Substitutions in a nanobody designed against an EthD domain-containing protein

Target, an EthD domain-containing protein from Dothideomycetes: MPVIYTVLYPKGSVFDADYYANKHMPMALDLLPESLLGYKVYSFPDDAPFAIQCDTEFVSDEAFAGWKDGEVGKKLLEDLKKFSTEAPVIMRRTQLASST

Starting nanobody, 113 residues: QVQLQESGGGLVQAGGSLRLSCAASGNIFSISGMGWYRQAPGKEREFVAAITVRGKPYYADSVKGRFTISRDNAKNTVYLQMNSLKPEDTAVYYCASSFGDYWGQGTQVTVSS

Structure prediction before any mutation:
Amino acid sequence: MPVIYTVLYPKGSVFDADYYANKHMPMALDLLPESLLGYKVYSFPDDAPFAIQCDTEFVSDEAFAGWKDGEVGKKLLEDLKKFSTEAPVIMRRTQLASST
Amino acid sequence: QVQLQESGGGLVQAGGSLRLSCAASGNIFSISGMGWYRQAPGKEREFVAAITVRGKPYYADSVKGRFTISRDNAKNTVYLQMNSLKPEDTAVYYCASSFGDYWGQGTQVTVSS
């Protein structure tokens, strides 16, 4: 069952949005070709409590957990230092309602 | 602008096979995983299968071993090969892109006993 994890980077981070959108996330898609179905990156105004949101869709919860603890996860976590001074908050989400 | 179009549905006897196709009119396949969902009358839509951009398949338990999802990026098409069909597989089948951003109109599959 495909699942969505939302990744939020706090306002207090010095954040390189161009690197994140153009280098980090394309690299994540390339390194997770067997688990990651897609991603969407959003920026926020400077006065928002978060700098960046990334929604990621994985084939399953197990696939999400599996990359996080392996060698690919270590590489992605080390790459974090190139674009953010703060660690993200990551939350699994379920859609409760939609007008469309 | 992406449009998805299913084809290949129809009436088949139990134990039979069908192959569904989903063609995209846009360049979605290089950046999005694809999936198949189904909805029987009076029931909620349920997940059937998904395939990543690089072609890794994933299946609902109810179809594992009987259905095969595949993709042909050159043709912008995803397929669902359905074998050993059961009456319980009767539904409208939809293809969709990642996040449910784009959906096809659906194709009816009817499995008679």

The site comprised strand residues of the target (Ile4, Leu37 to Lys40, Asp55 to Glu57), neighbouring loops (Met1, Pro2, Pro33 to Leu36, Val59, Ser60) and helical Leu29. The nanobody, numbered sequentially along its chain, met it with all three CDRs and framework Phe47. All structures and binding effects were computed rather than measured, and may be mistaken. Each mutant was made from and compared with the incumbent, initially the starting nanobody, and substitutions always refer to the binder.

The G33I/S98T mutant ranked far worse. Gly33 in CDR1 had made a backbone hydrogen bond with target Leu37, while Ser98 in CDR3 lay against Leu37 and hydrogen-bonded to Glu57. No reliable pose emerged, and either branched side chain may have crowded this close approach.

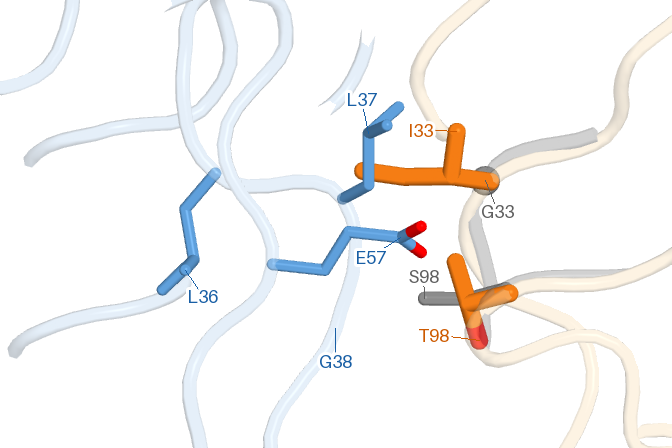
G33I/S98T overlaid on the incumbent's pose near target Leu37, Gly38 and Glu57, with old side chains gray, new ones orange and target residues blue. Only one of the repeated predictions is pictured each time, with dashes for its possible hydrogen bonds; only those that persist from model to model count as bonds in the text.

I31L/S98N was predicted to weaken binding. Ile31 in CDR1 had only grazed target Leu37. Asparagine can form hydrogen bonds as Ser98 did, but needs more room, which may explain why the mutant could not be placed with confidence.

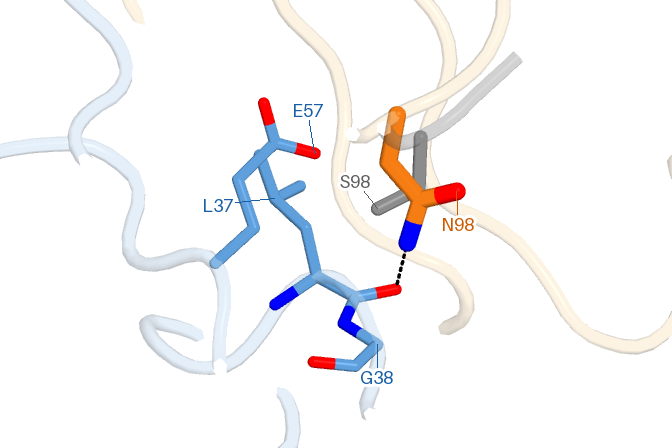
S98N beside target Leu37, Gly38 and Glu57.

For S98T/F99V, predicted binding was much weaker. Phe99 in CDR3 had rested against target Ile4, Gly38 to Lys40 and Asp55 to Glu57, with a backbone hydrogen bond to Glu57. The pose became uncertain; valine probably could not cover the same surface, although Thr98 may also have contributed.

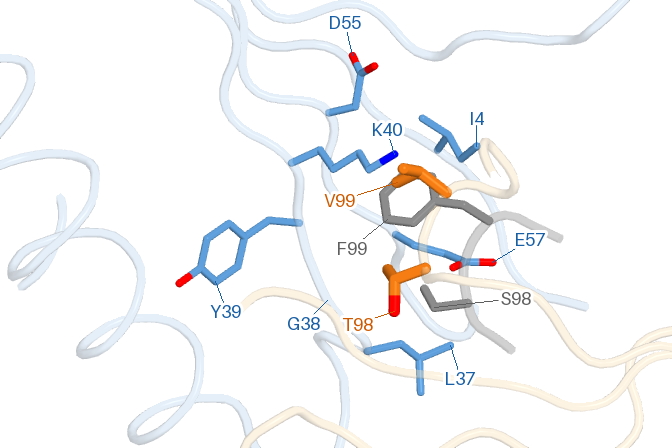
S98T/F99V overlooking target Ile4, Leu37 to Lys40, Asp55 and Glu57.

I31K/F99W ranked worse and gave no dependable pose. Tryptophan kept position 99 aromatic, but its larger ring may not have suited the space that phenylalanine filled. Lys31 also introduced a charge near the target's hydrophobic Leu37.

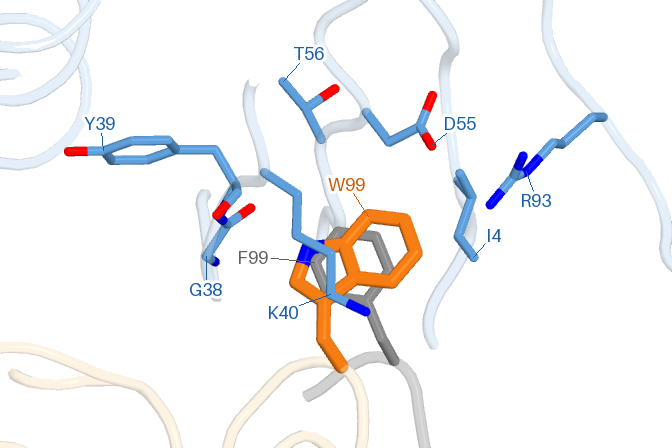
F99W among target Ile4, Gly38 to Lys40, Asp55, Thr56 and Arg93.

The S32I/T52D mutant was much less likely to bind, by the model. Ser32 in CDR1 had made only slight contact with target Leu37, whereas Thr52 in CDR2 had hydrogen-bonded to the Pro33 backbone and touched Pro33, Glu34 and Leu37. With the pose unresolved, one plausible cause was an aspartate lying near acidic Glu34 and unable to donate that bond.

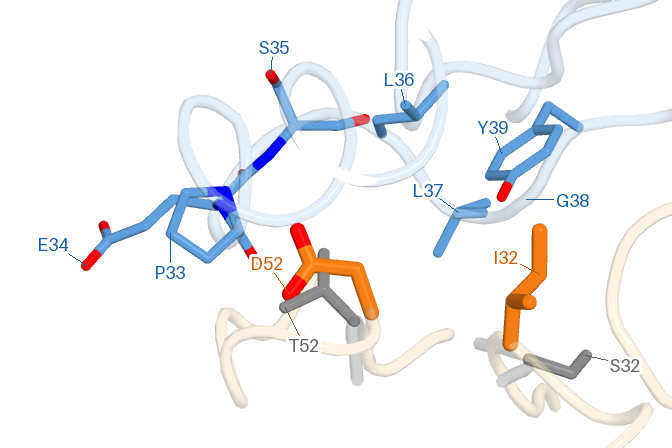
S32I/T52D superimposed on the incumbent's pose along target Pro33 to Tyr39.

Predicted binding was weaker for Y58V/S98K, which lacked a credible pose. Tyr58 in CDR2 had lain against target Val59 and Ser60, and valine has less reach. Lysine might in principle pair with target Glu57, but was perhaps too long for the place Ser98 occupied.

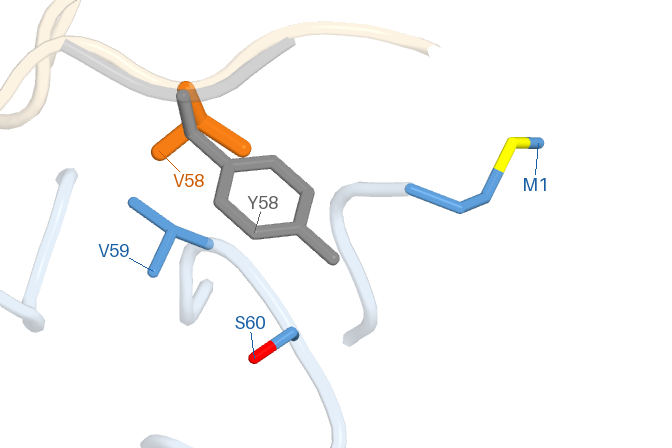
Y58V overlaid on the incumbent's pose near target Met1, Val59 and Ser60.

T52L/Y58E ranked worse. Leucine removed the hydroxyl with which Thr52 could bond to the target's Pro33 backbone, and glutamate replaced the ring beside Val59 and Ser60. The model did not settle on a pose, and the two effects could not be separated.

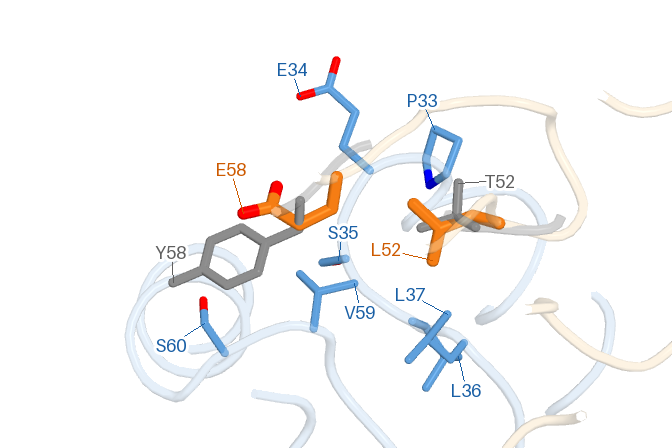
T52L/Y58E with target Pro33 to Leu37, Val59 and Ser60.

I31L/D101L was predicted to weaken binding greatly. Asp101 in CDR3 had formed a salt bridge with target Lys40, which leucine cannot make. Since the change at peripheral position 31 was conservative, the missing charge seemed the likelier reason that no reliable pose was found.

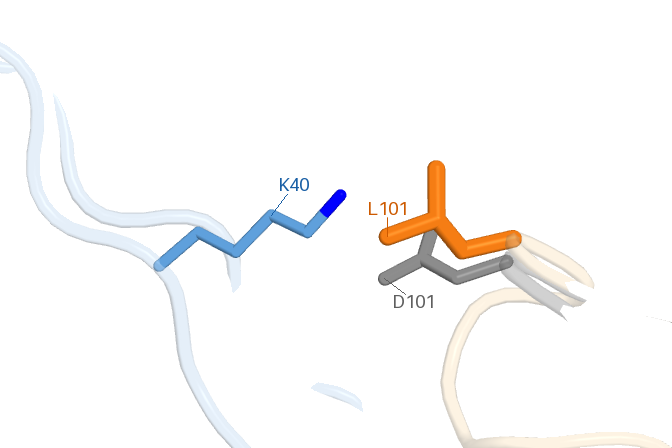
D101L beside target Lys40.

With S98W/F99R, the nanobody ranked far worse and its placement was uncertain. A bulky ring replaced the small serine against target Leu37, and a flexible cation replaced the phenyl ring next to Ile4 and Lys40. Either could have disrupted the fit of CDR3 to the strands.

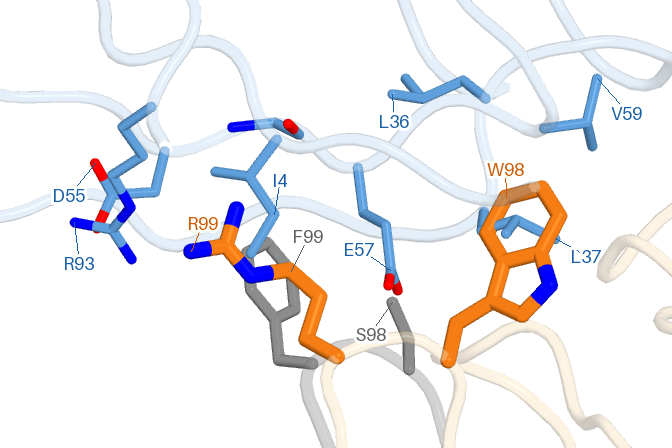
S98W/F99R laid over the incumbent's pose near target Ile4, Leu37, Asp55 to Glu57 and Arg93.

By the model, T52K/S98F was far less likely to bind. Both original residues were small, carried hydroxyls and touched target Leu37. Their much larger replacements may have held the nanobody away from that strand, though no trustworthy pose was available to show it.

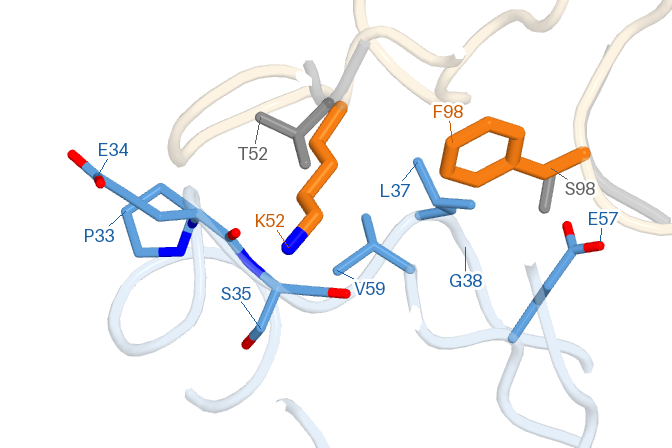
T52K/S98F superimposed on the incumbent's pose near target Pro33 to Ser35, Leu37 and Glu57.

A50G/F99Y ranked far worse, with no secure pose. Ala50 in CDR2 had lightly touched target Pro2 and Leu37, and glycine removed its methyl group. Tyrosine added just a hydroxyl to the Phe99 ring, but that group may have lacked room or a bonding partner.

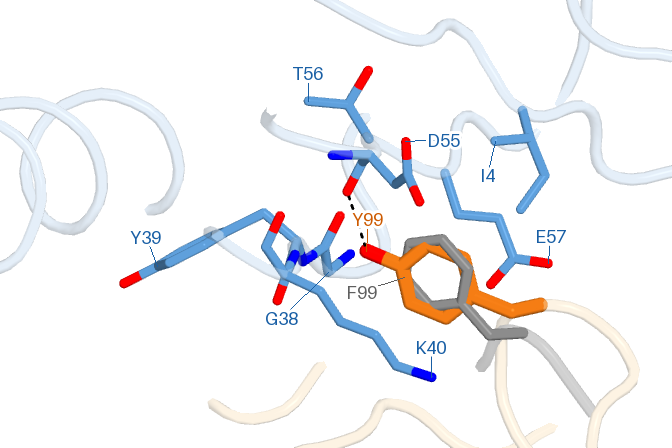
F99Y among target Ile4, Gly38 to Lys40 and Asp55 to Glu57.

R54G/Y58E ranked far better and became the incumbent. Arg54 in CDR2 had formed a salt bridge with target Asp30 and leaned on Pro33; Gly54 instead made a backbone-to-backbone hydrogen bond with Pro33. Glu58 gave up the tyrosine's contact with target Ser60, but kept Val59, touched Met1 and hydrogen-bonded to its backbone. Binder Thr52 exchanged its packing against Pro33 for Val59, and Ser98 gained a hydrogen bond to the target's Gly38 backbone.

Glycine's flexibility may have let CDR2 settle closer, and a carboxylate plausibly suits the amino terminus of the target chain. Y58E had also appeared in a poorer mutant, alongside T52L, so its value may depend on context; neither substitution was tested alone.

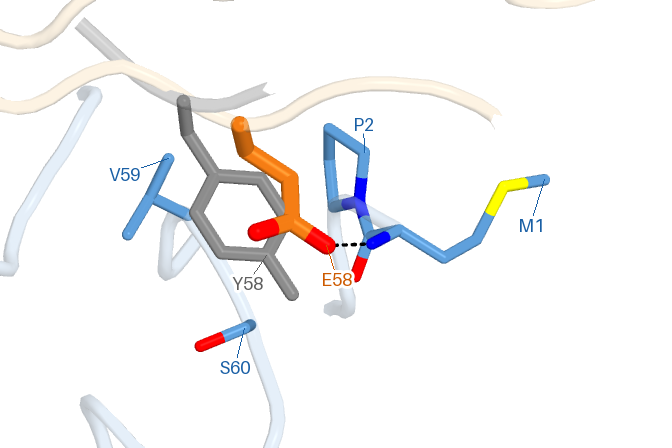
Y58E beside target Met1, Pro2, Val59 and Ser60.

K56G/S98A was predicted to strengthen binding further, and both substitutions were carried forward. Lys56 in CDR2 had rested on target Glu34, whereas Gly56 only brushed Pro33, Glu34 and Val59. Ala98 stayed against Leu37 but lost the serine's hydrogen bonds to Glu57 and the Leu37 and Gly38 backbone. Binder Thr52 gained contact with target Leu36 and lost Val59. These contacts did not readily explain the gain, although a small nonpolar residue may suit the surface of Leu37.

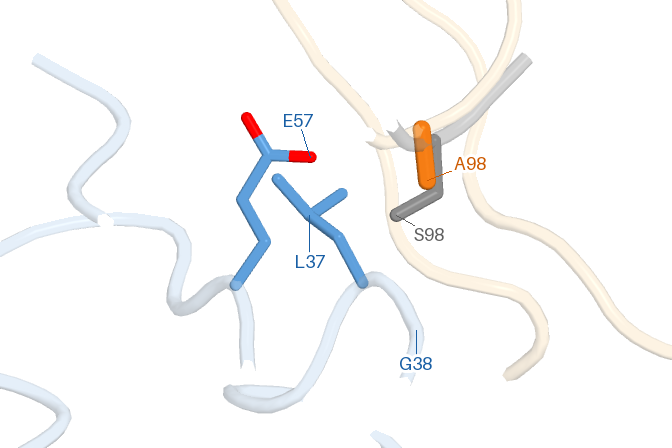
S98A beside target Leu37, Gly38 and Glu57.

Against this new incumbent, G56D/F99Y ranked far worse and could not be reliably positioned. Aspartate put a negative charge where Gly56 had approached target Glu34. Tyrosine again added a hydroxyl to the closely surrounded ring at position 99, so either change could have been responsible.

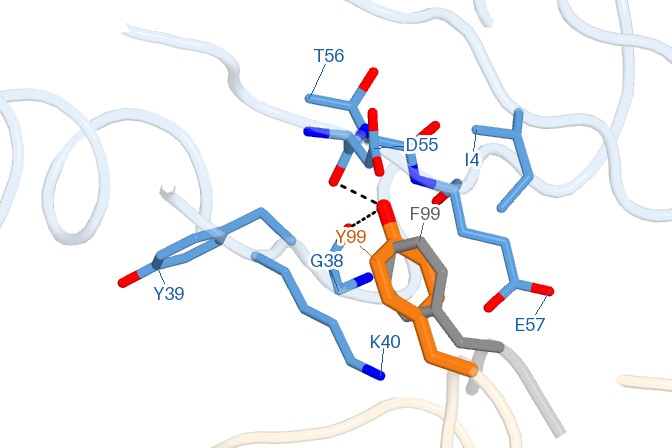
F99Y with target Ile4, Gly38 to Lys40 and Asp55 to Glu57.

Predicted binding was much weaker for T52E/D101T. Thr52 had been nestled along target Glu34 to Leu37 and bonded to the Pro33 backbone, a setting probably ill suited to a long acid. Threonine at 101 could not preserve the salt bridge to target Lys40, and no convincing pose remained.

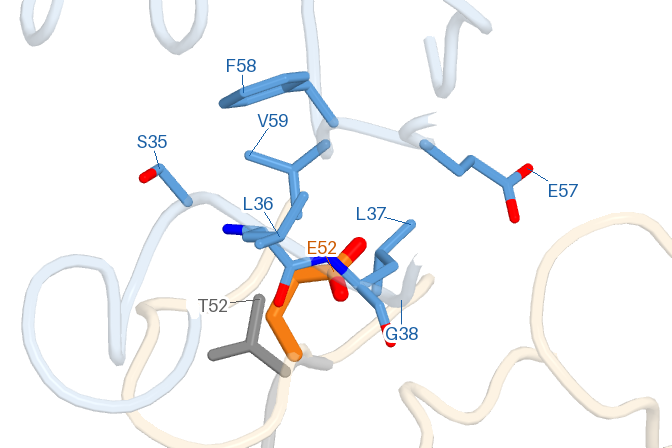
T52E overlaid on the incumbent's pose near target Ser35 to Gly38 and Glu57 to Val59.

G56H/F99N also ranked far worse. His56 made fuller contact with target Glu34 and Val59 than glycine had, but Asn99 only skimmed Tyr39, Lys40 and Glu57, losing the phenylalanine's broad packing and its backbone hydrogen bond. Binder Thr52 also lost contact with target Leu36. The small polar residue at 99 was the likelier cause.

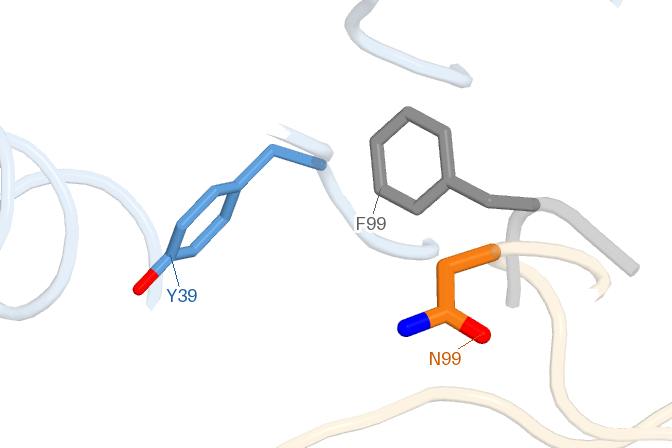
F99N near target Tyr39, with the incumbent laid onto the mutant's pose.

The G54D/F99Y mutant was much less likely to bind, by the model, and its pose was unresolved. Aspartate may have hindered the backbone bond between Gly54 and target Pro33, or been repelled by Asp30. Tyr99 had now accompanied large losses with three different partners, which implicated it without isolating it.

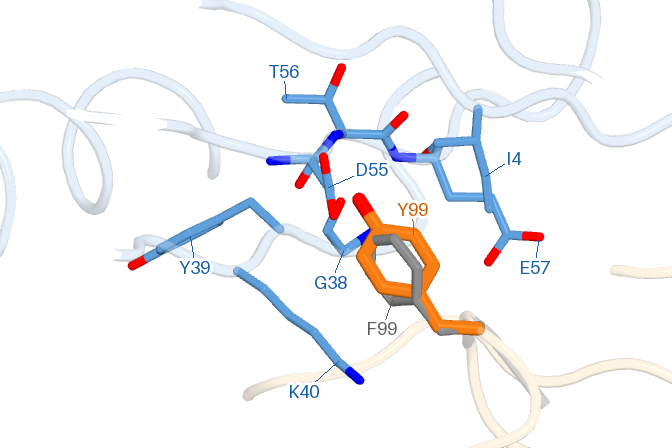
F99Y superimposed on the incumbent's pose among target Ile4, Gly38 to Lys40 and Asp55 to Glu57.

G54L/D101G was predicted to weaken binding sharply, leaving no dependable pose. Leucine restored bulk where the glycine backbone had approached target Pro33, while Gly101 removed the charge that paired with Lys40. Either could account for the result.

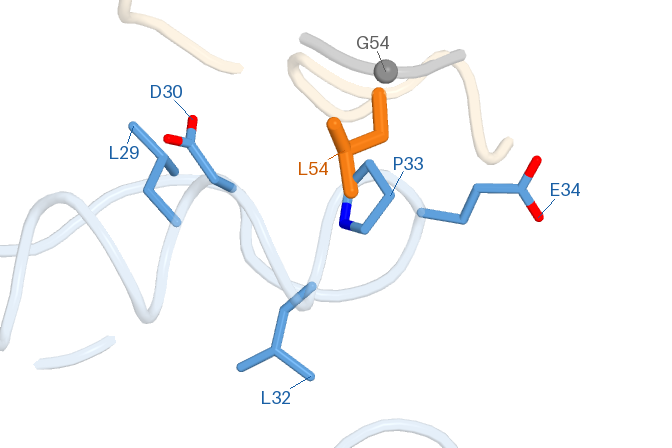
G54L overlaid on the incumbent's pose near target Leu29, Asp30 and Leu32 to Glu34.

The best design overall was R54G/K56G/Y58E/S98A, which ranked far better than the starting nanobody and had a confidently predicted interface: QVQLQESGGGLVQAGGSLRLSCAASGNIFSISGMGWYRQAPGKEREFVAAITVGGGPEYADSVKGRFTISRDNAKNTVYLQMNSLKPEDTAVYYCASAFGDYWGQGTQVTVSS

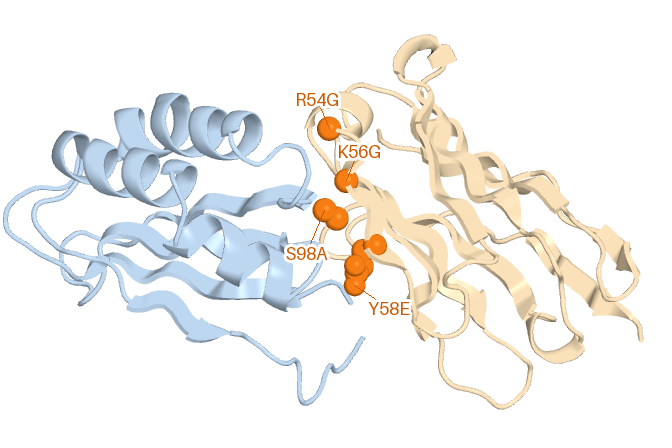
The whole final complex, with the target pale blue, the binder pale orange and side chains differing from the start as orange spheres.

Because substitutions came in pairs, the preferences at single positions remained inferences. In CDR3, the predictions favored phenylalanine at 99, spread over the target's strands and bonded through its backbone to Glu57, and aspartate at 101, paired with Lys40. Around target Leu37 they favored small residues: Gly33 with its backbone bond, Ala50, Ala98, and Thr52, which also bonded to the Pro33 backbone. Glycines at 54 and 56 were favored beside the target's Pro33 loop, as were Glu58 at Met1 and Val59 and the unchanged Phe47 against Met1 and Pro2.

The predictions argued against any of the tested replacements for Phe99, even tyrosine, against anything larger than serine at 98, against bulk or charge at 52, and against losing the acid at 101. Overall they favored a compact binder surface that reaches the target's backbone, anchored by a phenyl ring and the Lys40 salt bridge.